# Side-chain preferences of a minibinder against a MarR family regulator

The surface that the binder covers is largely helical, with exposed aromatic and threonine side chains lying beside several acidic residues. It belongs to a DNA-binding transcriptional regulator of the MarR family from Actinomycetes. The binder is a three-helix minibinder of 69 residues.

Target sequence: MTDLTQVSSTRERRPFGYWLKHIDGAIEENMSRLFAMDGLNRRGWQVLNTISYGPVTVAELDDTMDAFLSADEPTMRPCIDRFAERGWTSTADDGAVTLTEEGRRAHQRVAEQTGVLRDRMMQCLSPQEYRVLMELLQRIATHLDALAIETPGQQPSAPFPSRESGSTGHSRPQSA

Starting binder sequence: SLPEEIREALTRLHRRVRRLEARGSGADLALAARIRRHMRDAWQIIVYGNGEESELREILRILRAAERL

Predicted structure:
Amino acid sequence: MTDLTQVSSTRERRPFGYWLKHIDGAIEENMSRLFAMDGLNRRGWQVLNTISYGPVTVAELDDTMDAFLSADEPTMRPCIDRFAERGWTSTADDGAVTLTEEGRRAHQRVAEQTGVLRDRMMQCLSPQEYRVLMELLQRIATHLDALAIETPGQQPSAPFPSRESGSTGHSRPQSA
Amino acid sequence: SLPEEIREALTRLHRRVRRLEARGSGADLALAARIRRHMRDAWQIIVYGNGEESELREILRILRAAERL
């Protein structure tokens, strides 16, 4: 009967959603120093990393990153404008955003730093444990997506004419 | 490298989509939309991913499939 036993018992009773939120916050905290050295936050890094694979328009970014948009930041355009002001991106006549040489250097610098830190953050898991964790997370996500469609007691709505009327749905957070 | 191959594939697909949309026939627009859907799926892996090699291979697989359309 040790202090460790008491602490373990308390943690074992916390719900699944607590751990997801805690882990996401801890990742953000561990990464924030690296991003701040280049005037970035986590979202800014995600956008810069996406542009590194270019070409991509602001509209494509907004559609793809819809899950990250909020009332305070309803579009990635301010993030893109900041990158352009820093000389990290340029925009073609068709609206496609790409990295400049300076932007590629900044991206590579941050990518190297995040790679080192990412490896350190996962050192508590074996490679096999990591693979199992990823499989379980994906399986839960798929199940929860199916539950949202089958919500008990919900009257079936007429199918909305979104991307499903002519294509598969994509990048909409409401389906998550 | 996988990142370079991905960039090159996206560039080719973007150019092809622009050409199809400029022609503007019903068939051209339908094909462009199919290609854009594949590109969007690839972008989602990029946005949520961490640059892991398995992720890069999946992205490239999707883009190669789009190139065969």

At the start, binder I6, R7, I46 and L56 gather around target Y53, while binder W43 spans target T50, Y53, V56 and T64. Binder R18, R36 and R40 form salt bridges with target D94, E60 and D63, respectively.

All structures and outcomes described here come from computation, not from laboratory measurement. Each variant is built on the running best, initially the starting design, and compared with it.

## 1. R18I/R36E

Predicted affinity falls with R18I/R36E. The changes remove the arginines that pair with target D94 and E60, and the variant cannot be placed reliably. Lost charge pairing is a plausible cause, though neither change is tested alone.

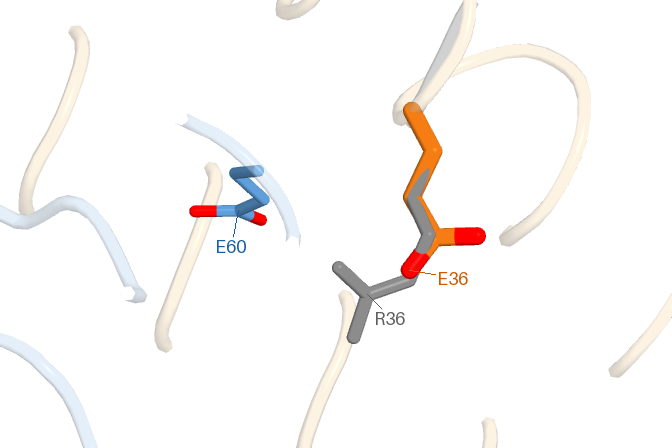
R36E beside target E60, with the variant overlaid on the earlier pose, the old side chain gray, the new one orange and the target blue. Each close-up shows one of several predicted models, with close polar atoms joined by dashes; the description keeps to bonds found in a majority of the models.

## 2. L10F/R18Q

L10F/R18Q raises predicted affinity sharply and becomes the running best. In helix 1, binder L10 only grazes target Y53, and F10 grazes both Y53 and P55. Binder Q18 retains a faint contact with target D94 in place of the salt bridge. These contacts do not explain so large a gain.

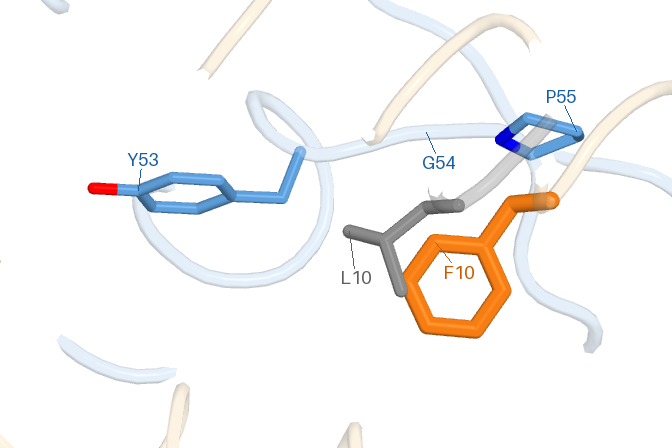
L10F near target Y53, G54 and P55.

## 3. I46V/N50D

Predicted affinity rises with I46V/N50D, and both changes are carried forward. In helix 2, valine rests on target T50 and Y53 as isoleucine does, while the loop change gives up a hydrogen bond to target R118. Binder R40 loses its hydrogen bond to the target D63 backbone, but binder Y48 gains one to the target T64 backbone and meets target A67. The benefit may therefore be indirect.

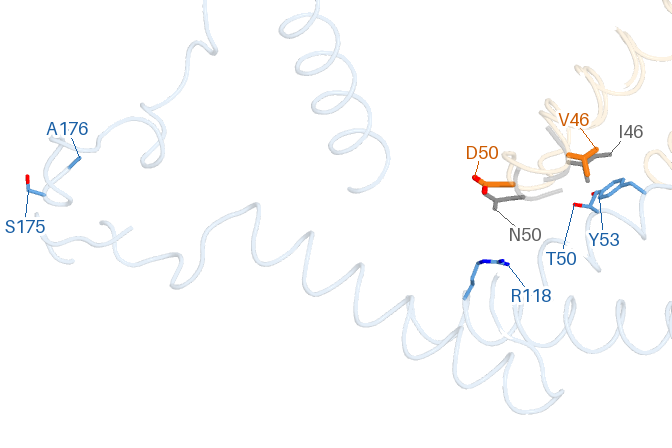
I46V/N50D with target T50, Y53, R118, S175 and A176.

## 4. I6H/R7S

By the model, I6H/R7S is far less likely to bind. Histidine preserves the packing of binder position 6 on target Y53. Serine still hydrogen-bonds to the target backbone but lacks the arginine's packing against target Y53 and G54, and binder Y48 leaves target A67. Reduced nonpolar cover from helix 1 may outweigh any relief from removing a positive charge near target R104.

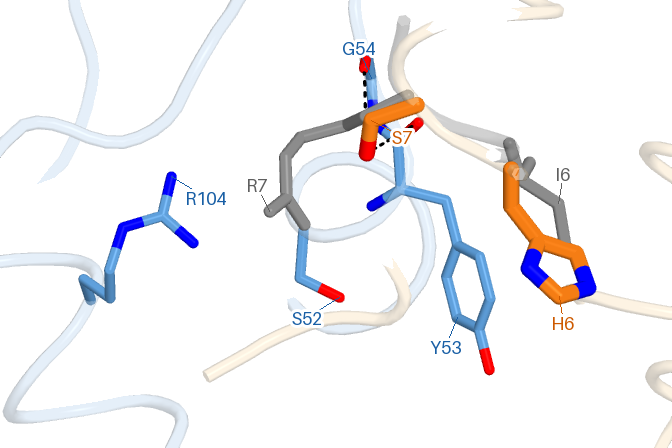
I6H/R7S with target S52, Y53, G54 and R104.

## 5. R36G/Y48Q

R36G/Y48Q leaves predicted affinity about the same, so the running best stands. Binder R36 only brushes target E60 in this background, whereas binder Y48 engages target T64, A67 and F68. Neither replacement holds a contact, suggesting that these helix 2 interactions are dispensable.

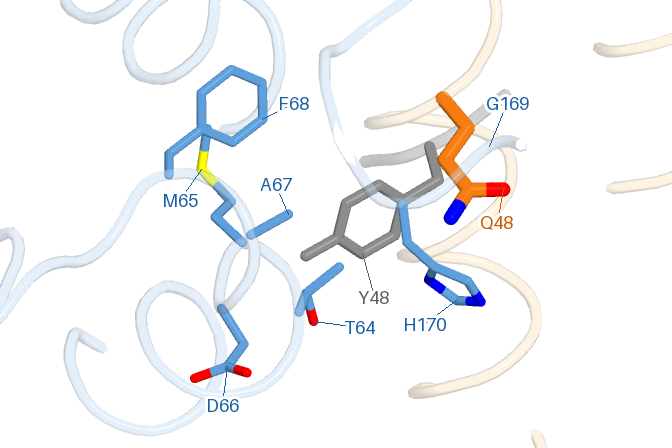
Y48Q beside target residues T64 to F68, G169 and H170.

## 6. R40E/V47L

With R40E/V47L, predicted affinity falls steeply, and no dependable binding orientation emerges. In the running best, binder R40 pairs with target D63, and binder V47 nestles among target T50, T64, M65 and F68. Glutamate could repel the aspartate, and leucine could crowd the valine's site; either might be responsible.

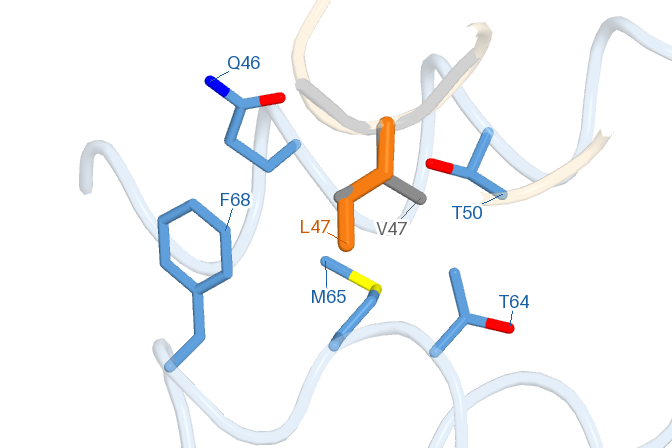
V47L, overlaid on the earlier pose, among target Q46, T50, T64, M65 and F68.

## 7. R40K/Y48E

Predicted affinity holds steady for R40K/Y48E, which is not adopted. Lysine reproduces the arginine's packing and salt bridge with target D63, while glutamate abandons the tyrosine's contacts with target T64, A67 and F68. Either positive side chain seems adequate at binder position 40.

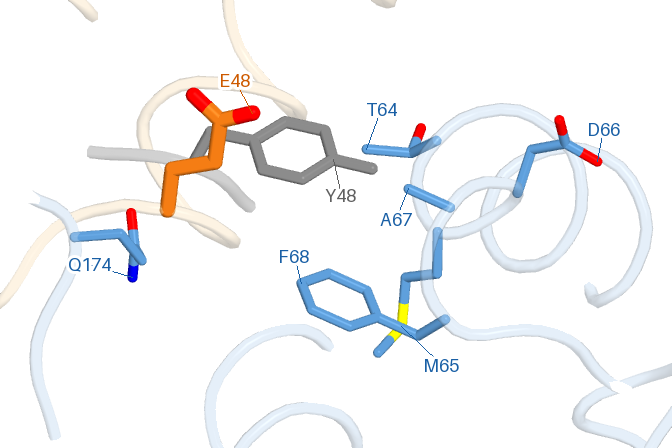
Y48E near target residues T64 to F68 and Q174.

## 8. Y48W

Y48W makes little difference to predicted affinity and is set aside. Tryptophan, like tyrosine, donates a hydrogen bond to the target T64 backbone and lies against target A67 and F68. The larger ring apparently adds nothing useful.

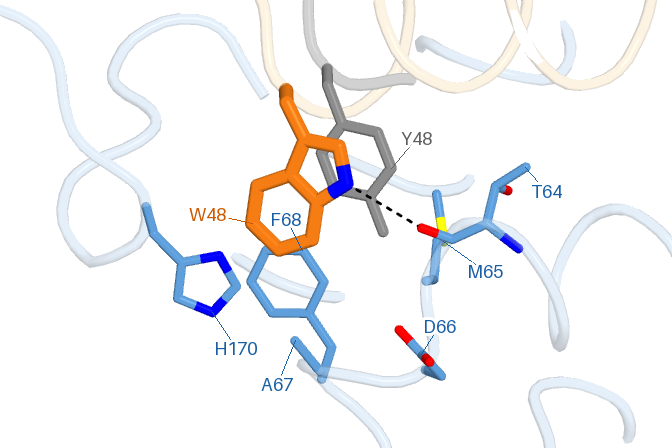
Y48W beside target residues T64 to F68 and H170.

## 9. W43R

Predicted affinity is higher with W43R, the new running best. This helix 2 arginine loses the tryptophan's contact with target Y53 but still lies along target T50, V56 and T64. It adds a salt bridge to target E60 and a hydrogen bond to the target P55 backbone. A hydrocarbon stem with a charged tip seems well suited to a partly nonpolar site with an acidic edge.

The binder also shifts, which may contribute. Its F10 settles on target Y53, and its Q18 and R40 hydrogen-bond to target D94 and the D63 backbone, respectively. Binder H14 loses contact with target A96, and binder V47 and Y48 lose interactions with target T64.

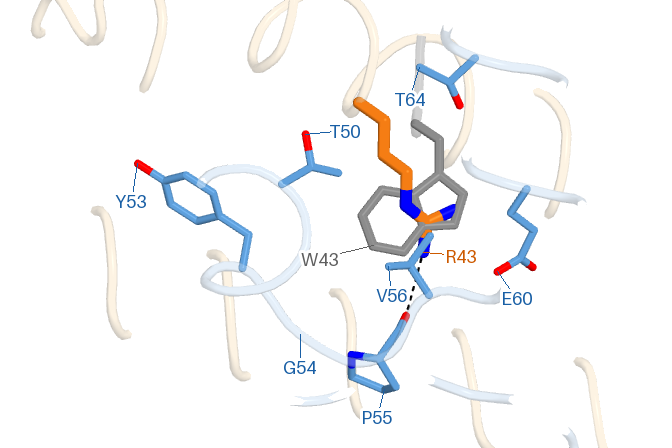
W43R among target T50, Y53, G54, P55, V56, E60 and T64.

## 10. H14P/D50E

H14P/D50E gives a much lower predicted affinity. Binder H14 rests on target P55 and hydrogen-bonds to target D94, and proline does neither. Binder E50, like D50, only skims target R118, and it also brushes target Q174. The binder adopts a different pose, perhaps because proline, lacking a backbone NH, distorts helix 1.

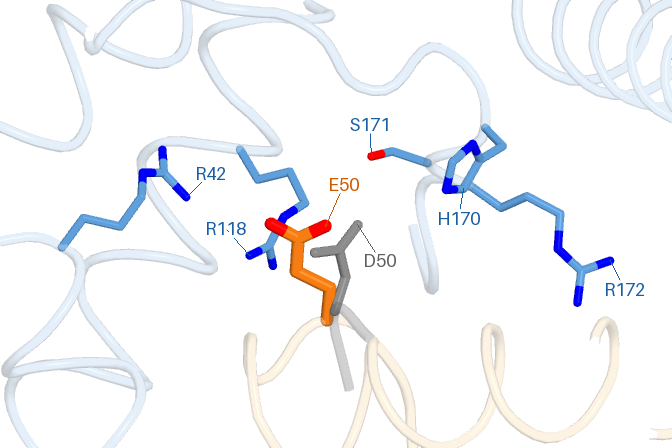
D50E with target R42, R118, H170, S171 and R172.

## 11. E21L

Predicted affinity is essentially unchanged by E21L, which is not kept. Neither side chain at this helix 1 position engages the target consistently. Elsewhere, binder D50 gains a salt bridge to target R118, while binder Q18 loses its hydrogen bond to target D94.

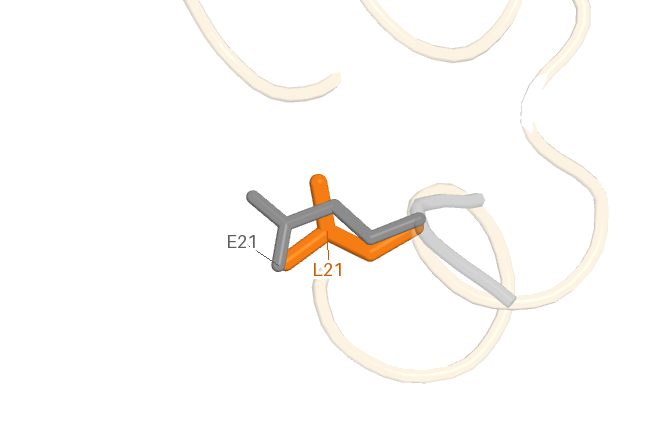
E21L, with no target residue near enough to draw.

## 12. D50N/E52D

By the model, D50N/E52D is about as likely to bind as the running best, which remains in place. The pose shifts, but binder position 50 stays marginal to target R118, and position 52 still has no stable partner. The aspartate acquired in variant 3 thus appears unnecessary here.

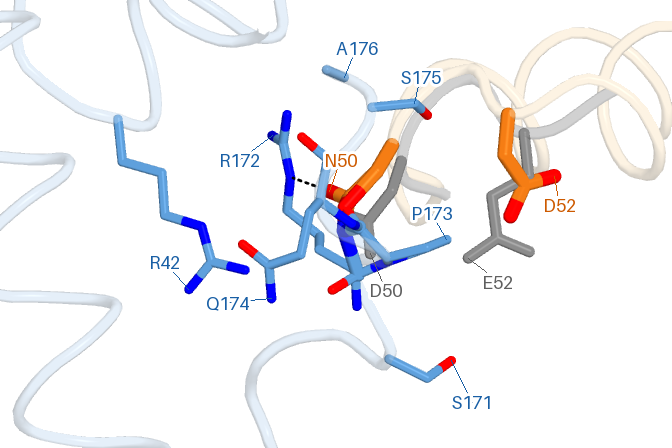
D50N/E52D near target R42 and residues S171 to A176.

## 13. F10L/V46I

F10L/V46I keeps predicted affinity level and is not carried forward. The restored starting residues preserve the packing, binder L10 on target Y53 and binder I46 on target N49, T50 and Y53. In a shifted pose, binder P3 reaches target Y53 and binder D50 pairs with target R118, while binder R43 leaves target T64. This result cautions against crediting the earlier gains to L10F or I46V alone.

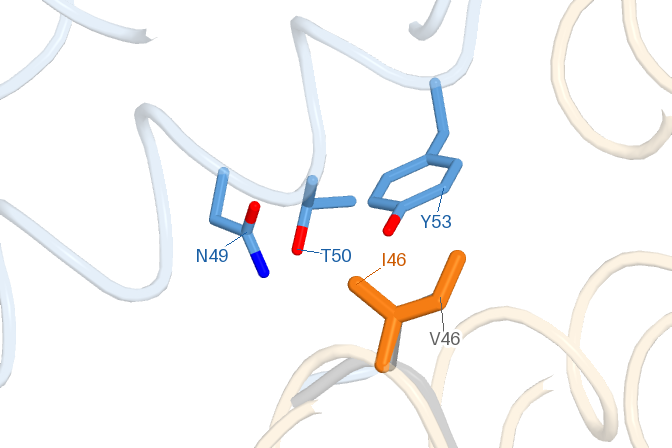
V46I against target N49, T50 and Y53.

## 14. I6G/D50R

Predicted affinity is lower for I6G/D50R. Glycine removes most of the isoleucine's contact with target Y53, although binder L56 meets that ring as the pose shifts. In the loop, arginine turns a faint contact with target R118 into close packing between like charges. Both lost burial and repulsion could contribute.

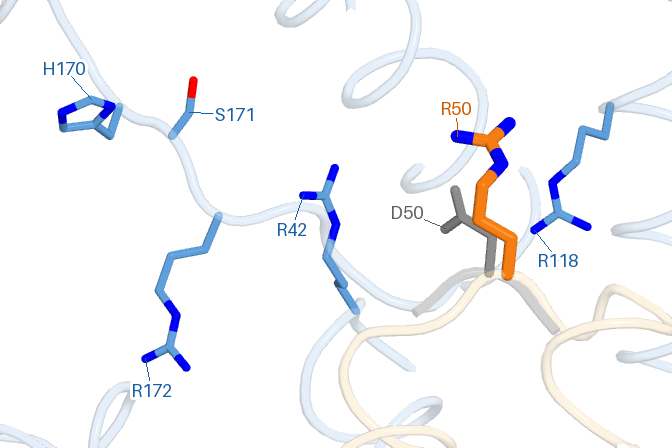
D50R with target R42, R118, H170, S171 and R172.

## 15. R43I

R43I causes a large fall in predicted affinity. Isoleucine still touches target V56 and T64 but lacks the arginine's interactions with target T50, P55 and E60. The binder moves, gaining packing through its Q18 and L56 but losing the contacts of its Q44 with the target T64 backbone and its V46 with target N49. Together with variant 9, this suggests that both reach and a positive tip matter here.

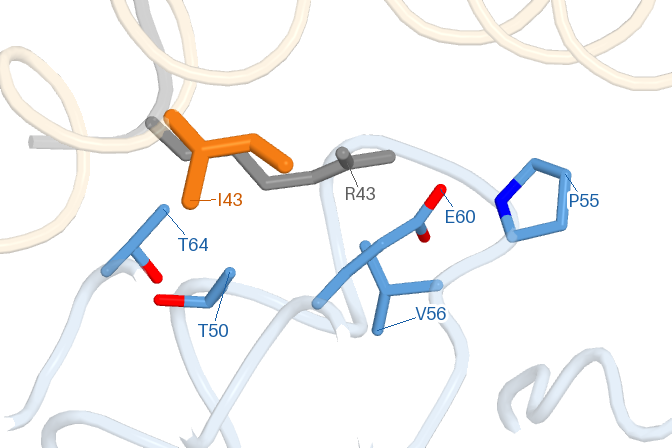
R43I among target T50, P55, V56, E60 and T64.

## 16. R40K/E52R

Predicted affinity scarcely moves with R40K/E52R, and the running best is retained. Lysine loses the hydrogen bond to the target D63 backbone but keeps the packing and salt bridge, which again appear sufficient. Binder position 52 has no lasting target contact with either charge.

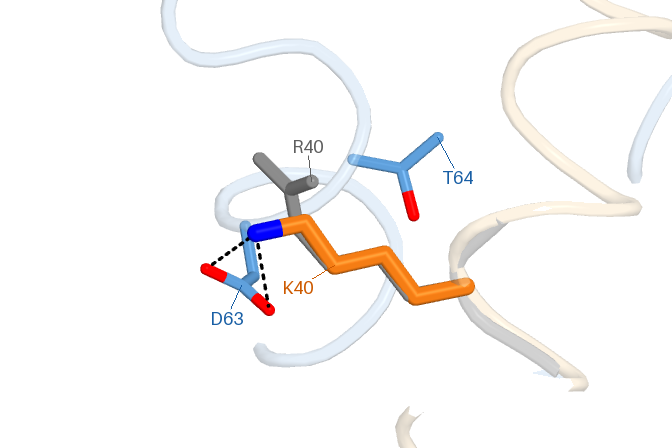
R40K beside target D63 and T64.

## 17. H14L/D50Q

The model finds H14L/D50Q less likely to bind. Leucine keeps the packing on target P55 but cannot replace the histidine's hydrogen bond to target D94. Binder position 50 gains a backbone hydrogen bond to target R118, yet the pose shifts, and binder R43 and Q44 lose their bonds to the target backbone. As in variant 10, losing H14 is a plausible cause, but it is not isolated.

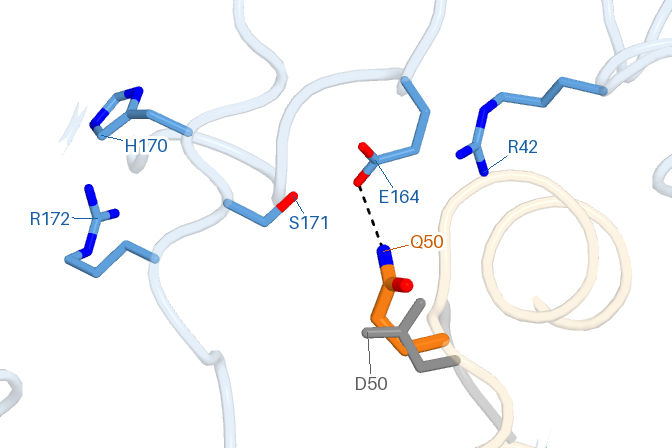
D50Q with target R42, E164, H170, S171 and R172.

## What the target wants from a binder

The best design overall is variant 9, which carries L10F/R18Q/W43R/I46V/N50D. Its predicted affinity is far higher than that of the starting design, and its interface is modelled with confidence.

Final binder sequence: SLPEEIREAFTRLHRRVQRLEARGSGADLALAARIRRHMRDARQIVVYGDGEESELREILRILRAAERL

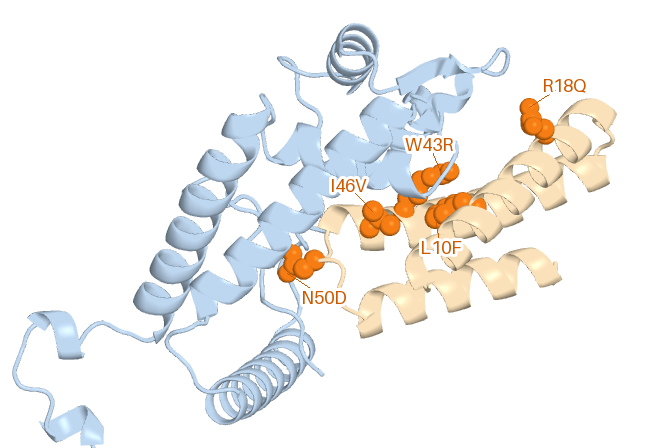
The whole final complex, with the target pale blue, the binder pale orange and side chains that differ from the start as orange spheres.

The predictions most clearly favor arginine at binder position 43, where it packs against target T50, V56 and T64 and reaches target E60. Evidence from paired changes is less direct. It favors arginine or lysine at binder position 40, facing target D63, and valine at 47, against target M65 and F68. Around target Y53, it supports keeping binder I6 and R7, with phenylalanine or leucine at 10 and valine or isoleucine at 46. Binder H14 and Q18 supply polar partners for target D94.

Binder positions 21, 48 and 52 tolerate the replacements tried, and 36 accepts glycine. The predictions argue against isoleucine at binder position 43 and, more tentatively, against acidic residues at 36 or 40, reduced packing at 6 and 7, proline or leucine at 14, and a positive charge at 50 beside target R118.